# Side-chain replacements in a minibinder against an Arthrobacter DUF2087 protein

The target was a DUF2087 domain-containing protein from Arthrobacter, possibly one domain of a longer chain. Its site combined an N-terminal segment with helices and loops bearing aliphatic and charged side chains.

Target sequence: MGSAYARPPTIFEGSHARAPTRVAGMSALSSVRVLLSLLRSPKSAPLVSRLAAGELVDADERLAGNLVQSGLAVAEDGGLRLAPDVLGQALAALDPAAQVEALLATPRIALAGRAPGSVNGLVHAVVTRCVRDGEVLSEAQVNERLSVLVEDVAFFRRHAVDLDILRRKSDGTAYWLSPPSSSWMA

Starting 91-residue minibinder: MSLKELSKLVFEEIKKIAKEFGIEIKHHALDTGVATIFIKILDEEKNAALLIVDIYDEGDGVFSFEIELENGTSENLKNFFKALKEKLGVS

This is the structural model for those sequences.
């Protein structure tokens, strides 16, 4: 349902009618909150610990539903397994360098002096702010958005594809956000 | 009016309001298609924020806006954002 209204000749409406299903750091932080809550509980902590260790676990219907709905687990034949890369995504969401204040620090983000291991989380945080779920952008559009935050646009764009944060057509004419649980922490 | 022309007009309005509140525009990107304006801004105390304006072509000459200000926690940034919402007709 949108906020679209009949308009005067020069005035435009400002509300978007579409469902805003977006990949956001808030959903990753919500998953972290659920994980910590379950680890605080003596009843669920042993099972959640086994899940986090990579085991296939069998949980009652209520706990299984909670784990799947929160994004922490996926259903497999014979039980539940930790959702791919969910812990890496949670760590990235908590990384101080990926917080909005750090990303907006002046000047534009530069790679000089950064430890190689810190770059993946930074690329994820920048690129997911520039390209949102459901968008299909040209390379030029991706470049323009990245240029607001980073100096080396080509590095961030290419590295995002290498990490499967972004996907693109083989001819490079279109870019879009990869589905959740991609292995961008590699 | 095209989405590209509208994006430019919206950006000019953002610049006017930013000037009124002493807010500096550092970097910006204007876009066409599903037009999104990204603007990195600073207030007088060098607090930085990211302003995002999405412009949608709803058809039949109707456009709609969504706006967001990330890290806009200072009083001046909040007042700027309120003024911009009012100008664009966004609640």
């Amino acid at each position: 349902m949108g906020s679209a209204y009949a308009r005067p000749p020069t005035i435009f409406e400002g509300s978007h009618a579409r469902a805003p299903t977006r990949v956001a750091g808030m959903s990753a932080l919500s998953s972290v909150r659920v994980l910590l809550s379950l680890l605080r509980s003596p009843k669920s902590a042993p099972l959640v610990s086994r899940l986090a260790a990579g085991e296939l676990v069998d949980a009652d219907e209520r706990l299984a539903g909670n784990l799947v709905q929160s994004g922490l687990a996926v259903a497999e034949d014979g039980g539940l397994r930790l959702a791919p890369d969910v812990l890496g995504q949670a760590l990235a969401a908590l990384d101080p360098a990926a917080q909005v204040e750090a990303l907006l620090a002046t000047p534009r983000i530069a790679l000089a002096g950064r430890a190689p291991g810190s770059v993946n989380g930074l690329v994820h945080a920048v690129v997911t702010r520039c390209v949102r779920d459901g968008e299909v952008l040209s390379e030029a559009q991706v470049n323009e958005r990245l240029s607001v935050l980073v100096e080396d646009v080509a590095f961030f764009r290419r590295h995002a594809v290498d990490l499967d944060i972004l996907r693109r057509k083989s001819d490079g004419t279109a870019y879009w956000l990869s589905p959740p649980s991609s292995s961008w922490m590699a | 009016m095209s989405l590209k022309e509208l994006s430019k007009l919206v950006f000019e309005e953002i610049k006017k309001i930013a000037k009124e509140f002493g807010i500096e525009i550092k970097h910006h990107a204007l876009d066409t298609g599903v037009a999104t304006i990204f603007i990195k801004i600073l207030d007088e105390e060098k607090n930085a924020a990211l302003l995002i304006v999405d412009i949608y072509d709803e058809g039949d000459g109707v456009f709609s806006f969504e706006i967001e200000l990330e890290n806009g926690t200072s009083e001046n940034l909040k007042n700027f954002f309120k003024a911009l919402k009012e100008k664009l007709g966004v609640s």

All structures and binding outcomes were computed from modelled complexes rather than measured. Each variant carried several binder replacements and was compared with the parent sequence, the best design up to that point.

## The sheet face and its loops

After replacement of threonine 36 to valine, phenylalanine 38 to isoleucine and tyrosine 56 to phenylalanine, the modelled interface was plausibly more stable. On strand 2, Val36 added target Arg132 to its packing against Arg145, while Ile38 left target Arg129 but kept Cys130, Arg145 and Val148. Phe56 settled against target Arg18. Removing hydroxyls may have suited the arginines' hydrocarbon stems. All three replacements were kept.

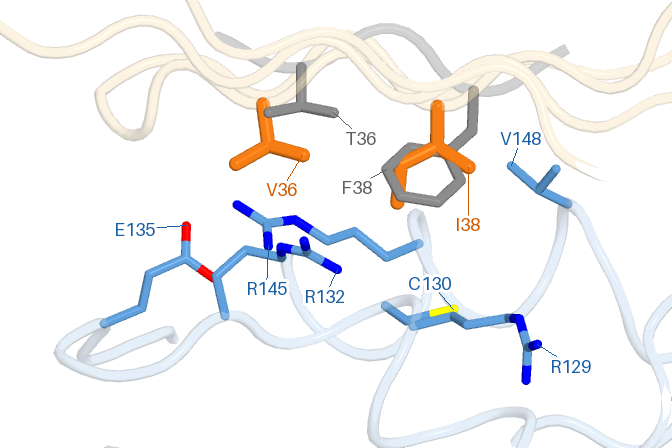
Phenylalanine 38 to isoleucine and threonine 36 to valine (old side chains gray, new orange), with target Cys130, Arg132, Arg145 and Val148 (blue). Here and below, any dashes link polar atoms that lie close in one sampled model; the description keeps to bonds found in a majority of the models.

Changing leucine 9 to glutamate, valine 34 to threonine, valine 62 to threonine and threonine 73 to lysine made predicted binding stronger. Loop position 73, previously unengaged, formed a salt bridge with target Glu101, a possible source of the gain. Glu9 still lay against target Ile11, while Thr34 gave up packing with target Leu137. This variant became the parent sequence.

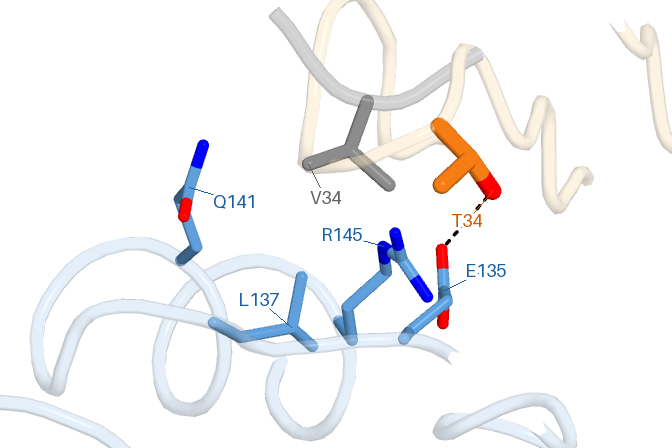
Valine 34 to threonine, with target Glu135, Leu137 and Arg145.

For valine 36 to alanine, phenylalanine 65 to methionine and valine 90 to aspartate, the computed effect was negligible, and the parent sequence stood. Ala36 lost target Arg145, and Asp90 lost target Ala17. Position 65 traded backbone pairing with target His16 and Arg18 for packing against Phe12. A new salt bridge from binder Glu66 to target Arg18 may have compensated.

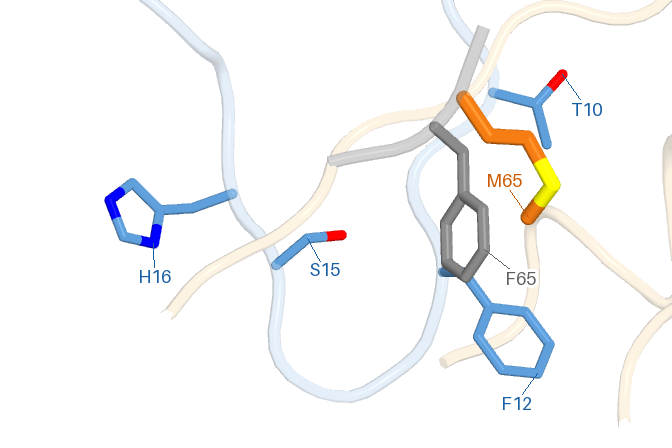
Phenylalanine 65 to methionine, with target Phe12, Ser15 and His16.

With leucine 30 to lysine, glycine 33 to serine, valine 36 to glutamine and lysine 40 to tyrosine, predicted affinity fell. Lys40 had donated hydrogen bonds to the target backbone at Leu104, Thr106 and Pro107, whereas tyrosine reached only Leu104. New bonds from Gln36 to target Arg129 and Arg145, and from the Lys30 backbone to target Glu144, apparently did not offset the losses.

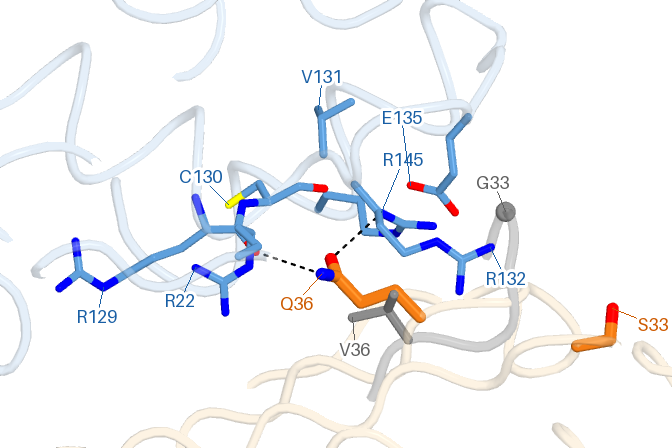
Valine 36 to glutamine and glycine 33 to serine, with target Arg129, Arg132 and Arg145.

After methionine 1 to alanine, alanine 29 to glutamine and threonine 62 to lysine, the interface was predicted to be far less stable. Ala29, on strand 1, had fitted against target Glu144 and Arg145, which glutamine only grazed, suggesting little room for a longer side chain. Binder positions 1 and 62 had made only marginal contact.

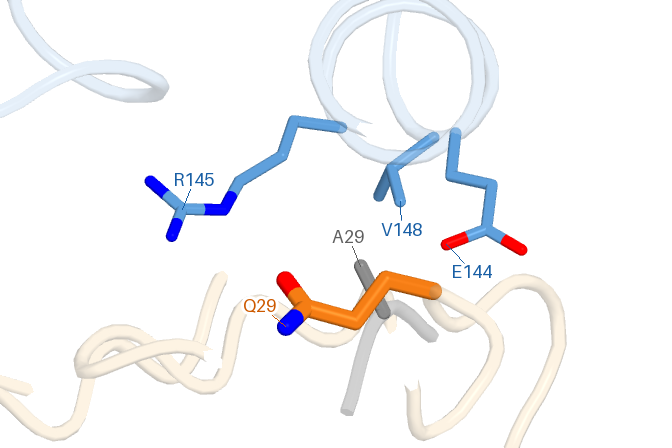
Alanine 29 to glutamine, with target Glu144, Arg145 and Val148.

## The sheet edges and neighbouring strands

Changing threonine 32 to tyrosine, phenylalanine 56 to aspartate and serine 64 to glutamate weakened predicted binding. Position 56 lost target Arg18, and position 64 lost both His16 and Arg18, so a nearby arginine did not guarantee either acid a salt bridge. The binder shifted, and its first helix left target Ile11 and Phe12.

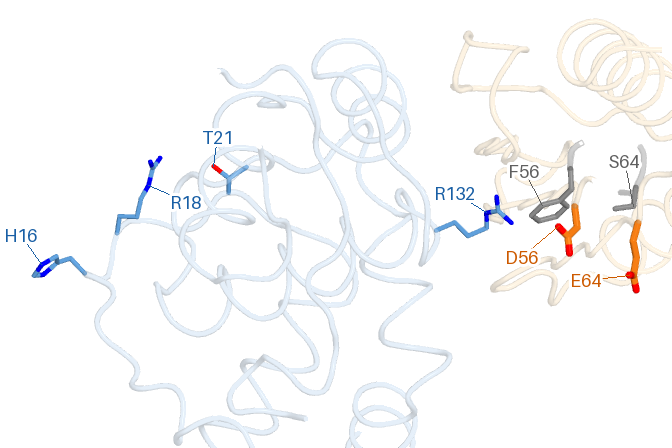
Serine 64 to glutamate and phenylalanine 56 to aspartate, with target His16 and Arg18.

The variant carrying histidine 28 to tyrosine, glutamate 58 to leucine and valine 90 to tryptophan was computed to be roughly neutral and was not kept. Position 90 moved from target Ala17 to Pro8 and Pro9 as the binder repositioned. Its first helix again lost target Ile11 and Phe12, a loss perhaps balanced by the indole lying against proline rings.

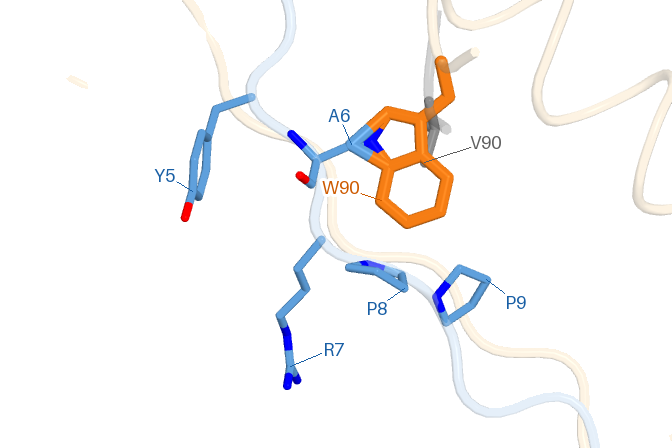
Valine 90 to tryptophan, with target Pro8 and Pro9 and the old binder superimposed on the new pose.

With lysine 26 to valine, threonine 32 to glutamine, valine 36 to histidine and lysine 40 to tryptophan, expected affinity declined. Trp40 rested against target Leu104 and Val148 but made none of lysine's backbone hydrogen bonds. His36 and Gln32 gained bonds to target Arg129 and Gln141, respectively. A larger residue at 36 again accompanied an aromatic at 40, so their effects could not be separated.

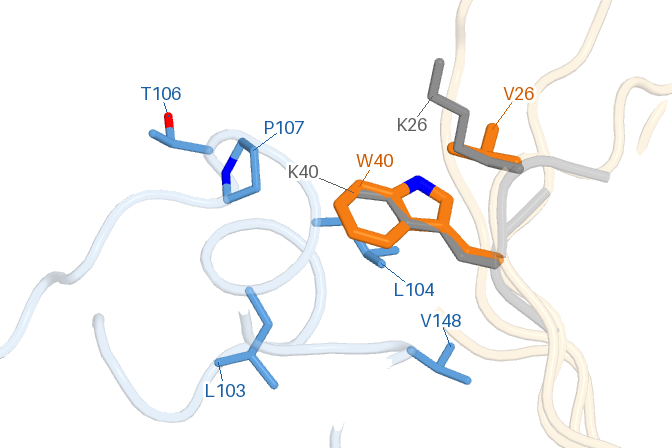
Lysine 40 to tryptophan and lysine 26 to valine, with target Leu104, Thr106, Pro107 and Val148.

After glutamate 66 to lysine, glutamate 70 to glycine and leucine 88 to arginine, the modelled interface was much less stable. Gly70 removed strand 4's salt bridge to target Arg129, Lys66 brought positive charge near target Arg132, and Arg88 lost leucine's packing with target Phe12. The binder also moved. Its more positive sheet probably suited this arginine-rich surface poorly.

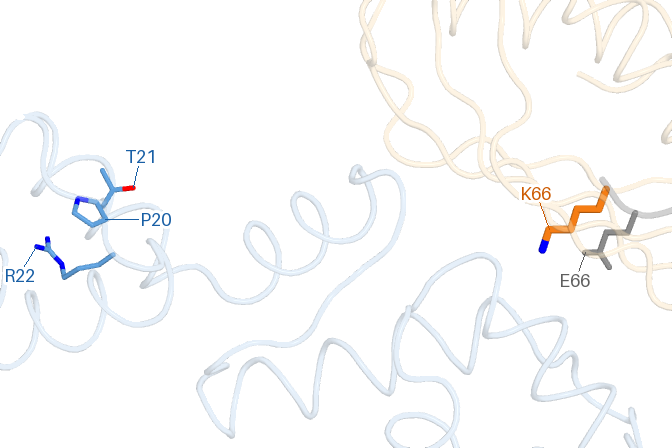
Glutamate 66 to lysine, with target Pro20, Thr21 and Arg22.

Changing leucine 6 to phenylalanine, lysine 26 to arginine and lysine 40 to arginine made little difference to predicted binding, and the parent sequence was retained. Arg40, another cationic donor, preserved the bonds to the target backbone at Leu104, Thr106 and Pro107. Phe6 added target Ile11 to its contact with Phe12, while binder Val10 lost Phe12.

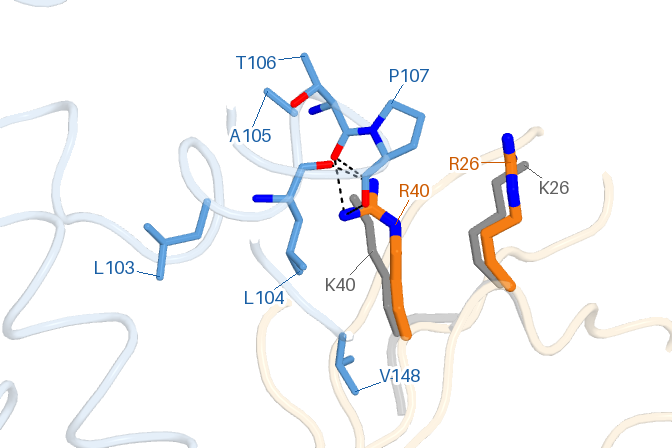
Lysine 40 to arginine and lysine 26 to arginine, with target Leu104, Thr106 and Pro107.

For alanine 29 to aspartate, threonine 32 to arginine and phenylalanine 63 to asparagine, the computed effect was strongly detrimental. Asp29 replaced close packing with a carboxylate beside target Glu144, probably a repulsive pairing, and binder His27 lost target Pro107 and Arg108. Asn63 kept backbone pairing with target His16 but not Gly14.

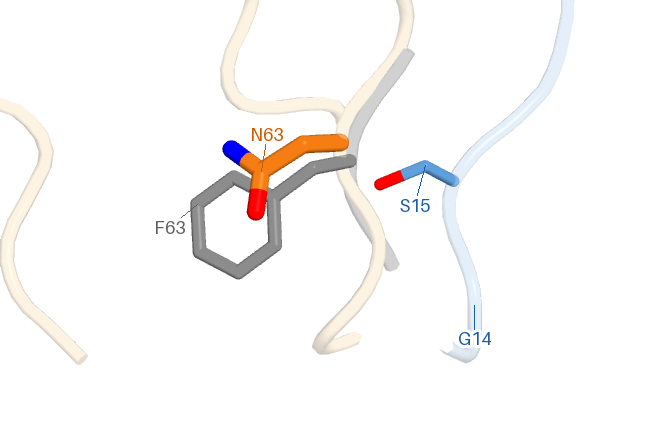
Phenylalanine 63 to asparagine, with target Gly14 and Ser15.

## The surface around target Leu104 and Pro107

With methionine 1 to isoleucine, threonine 34 to serine and leucine 50 to glutamine, predicted affinity dropped. Leu50, on strand 3, had packed against target Leu104 and Arg129; glutamine kept the former and hydrogen-bonded to the latter's backbone. Ser34 gained bonds to target Glu135 and Arg145. The cost of burying an amide may have outweighed these additions.

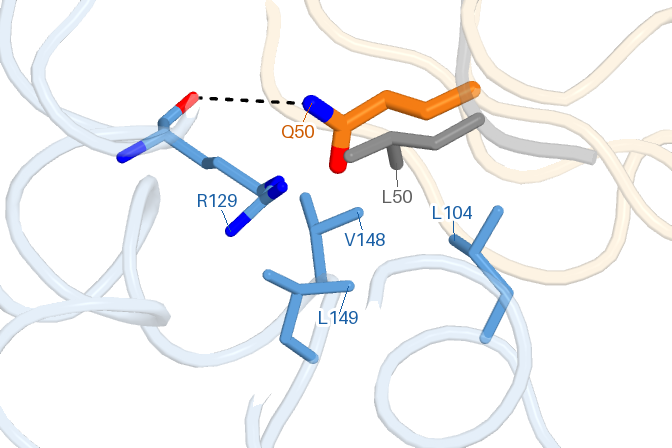
Leucine 50 to glutamine, with target Leu104, Arg129 and Leu149.

After histidine 27 to tryptophan, alanine 48 to phenylalanine and isoleucine 52 to serine, the modelled interface was plausibly more stable. Trp27 gave up histidine's hydrogen bonds but covered target Pro107 as well as Arg108 and Val148. Phe48 reached target Thr106 and Pro107, whereas alanine had only brushed Leu104, and Ser52 remained peripheral. Aromatic packing around the proline probably helped. All three replacements entered the parent sequence.

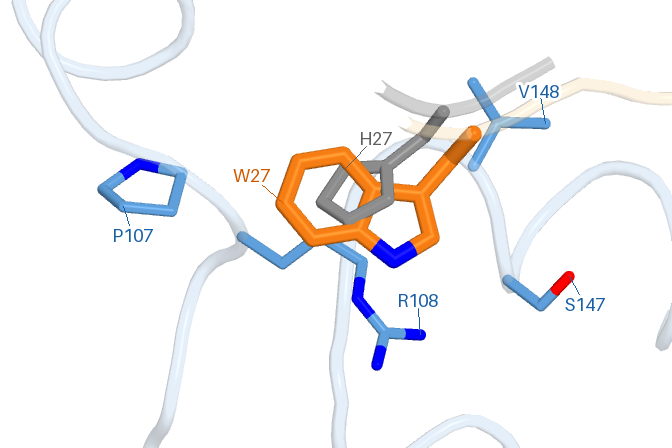
Histidine 27 to tryptophan, with target Pro107, Arg108 and Val148.

Changing leucine 6 to isoleucine, lysine 40 to methionine and glutamate 70 to tyrosine made predicted binding far weaker. The binder could not be placed reliably, so its new contacts were unknown. The replacements had removed the amine that bonded to the target backbone and the carboxylate that paired with target Arg129, either of which could have mattered.

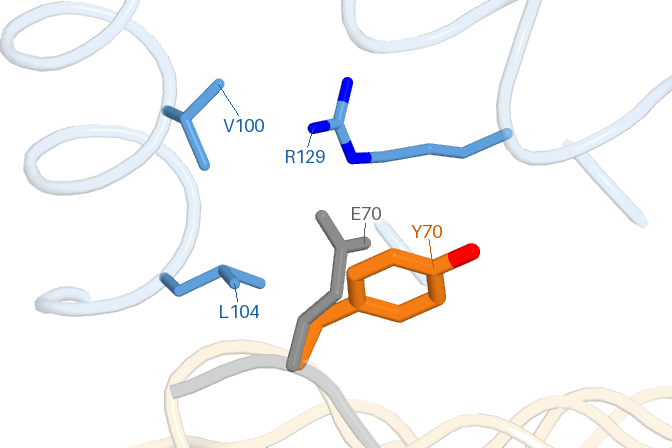
Glutamate 70 to tyrosine, superimposed on the earlier design's pose, with target Val100, Leu104 and Arg129.

## The binder helices and target Phe12

The variant carrying leucine 6 to valine, phenylalanine 21 to alanine, leucine 50 to tryptophan and lysine 87 to valine was computed to bind much more poorly. Val6 and Val87 lost their longer predecessors' contact with target Phe12, while Trp50 kept target Arg129 and Leu149 but lost Leu104. The binder shifted, perhaps because its helices had lost bulk while its sheet gained it.

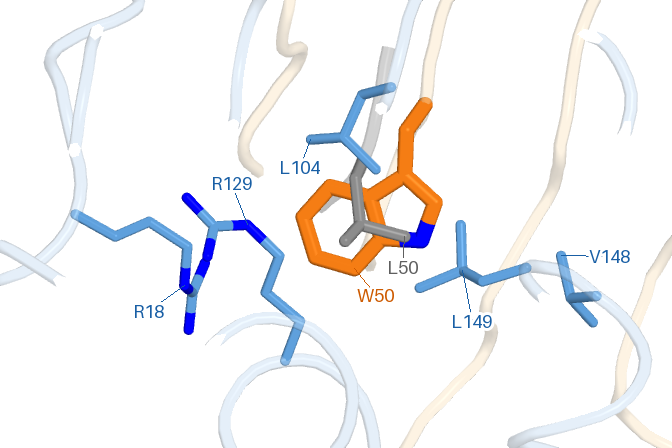
Leucine 50 to tryptophan, with target Leu104, Arg129 and Leu149.

With aspartate 31 to alanine, phenylalanine 63 to tyrosine and leucine 88 to glutamine, predicted affinity fell sharply. Ala31 lost aspartate's salt bridge to target Arg145 and hydrogen bond to Gln141, a likely contributor. In the altered pose, Tyr63 still paired with the backbone of target His16, and Gln88 still met target Phe12, though with a more polar surface.

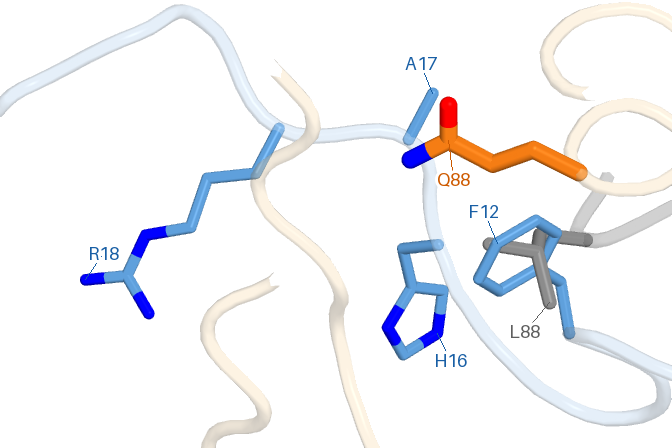
Leucine 88 to glutamine, with target Phe12 and Ala17 and the old binder superimposed on the new pose.

## The interface as a whole

The best design was the variant that introduced Trp27, Phe48 and Ser52, having inherited Glu9, Thr34, Val36, Ile38, Phe56, Thr62 and Lys73. Its interface was modelled with confidence, and it was predicted to bind far better than the starting design.

Final sequence: MSLKELSKEVFEEIKKIAKEFGIEIKWHALDTGTAVIIIKILDEEKNFALLSVDIFDEGDGTFSFEIELENGKSENLKNFFKALKEKLGVS

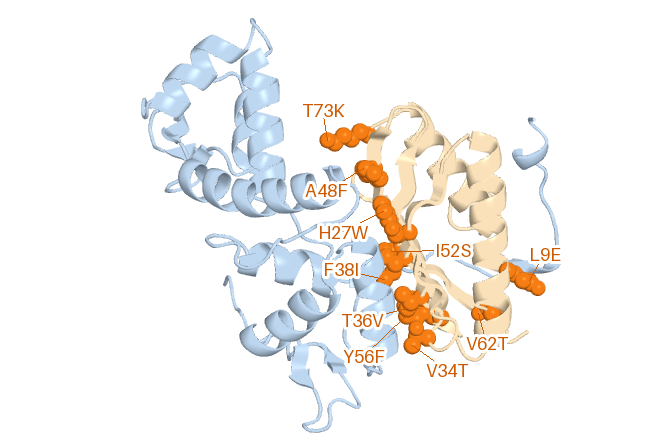
The final complex, with the target pale blue, the binder pale orange and side chains differing from the start as orange spheres.

Because no replacement was tested alone, the positional preferences remained inferences. The predictions favored a largely nonpolar binder sheet: small Ala29 against target Glu144 and Arg145, aliphatic residues at 36, 38 and 50, aromatics at 27 and 48 around target Pro107, and Phe56 against target Arg18. Sizeable hydrophobic residues at binder positions 6 and 88 suited target Phe12.

Around this packing, they favored lysine or arginine at 40 for the target backbone, acids at 31 and 70 for target Arg145 and Arg129, and lysine at 73 for target Glu101. They disfavored variants with larger or acidic residues at 29, bulky polar residues at 36, glutamine or tryptophan at 50, acids at 56 and 64, positive charge at 66, polar residues at 88, or loss of the charge at 31, 40 or 70.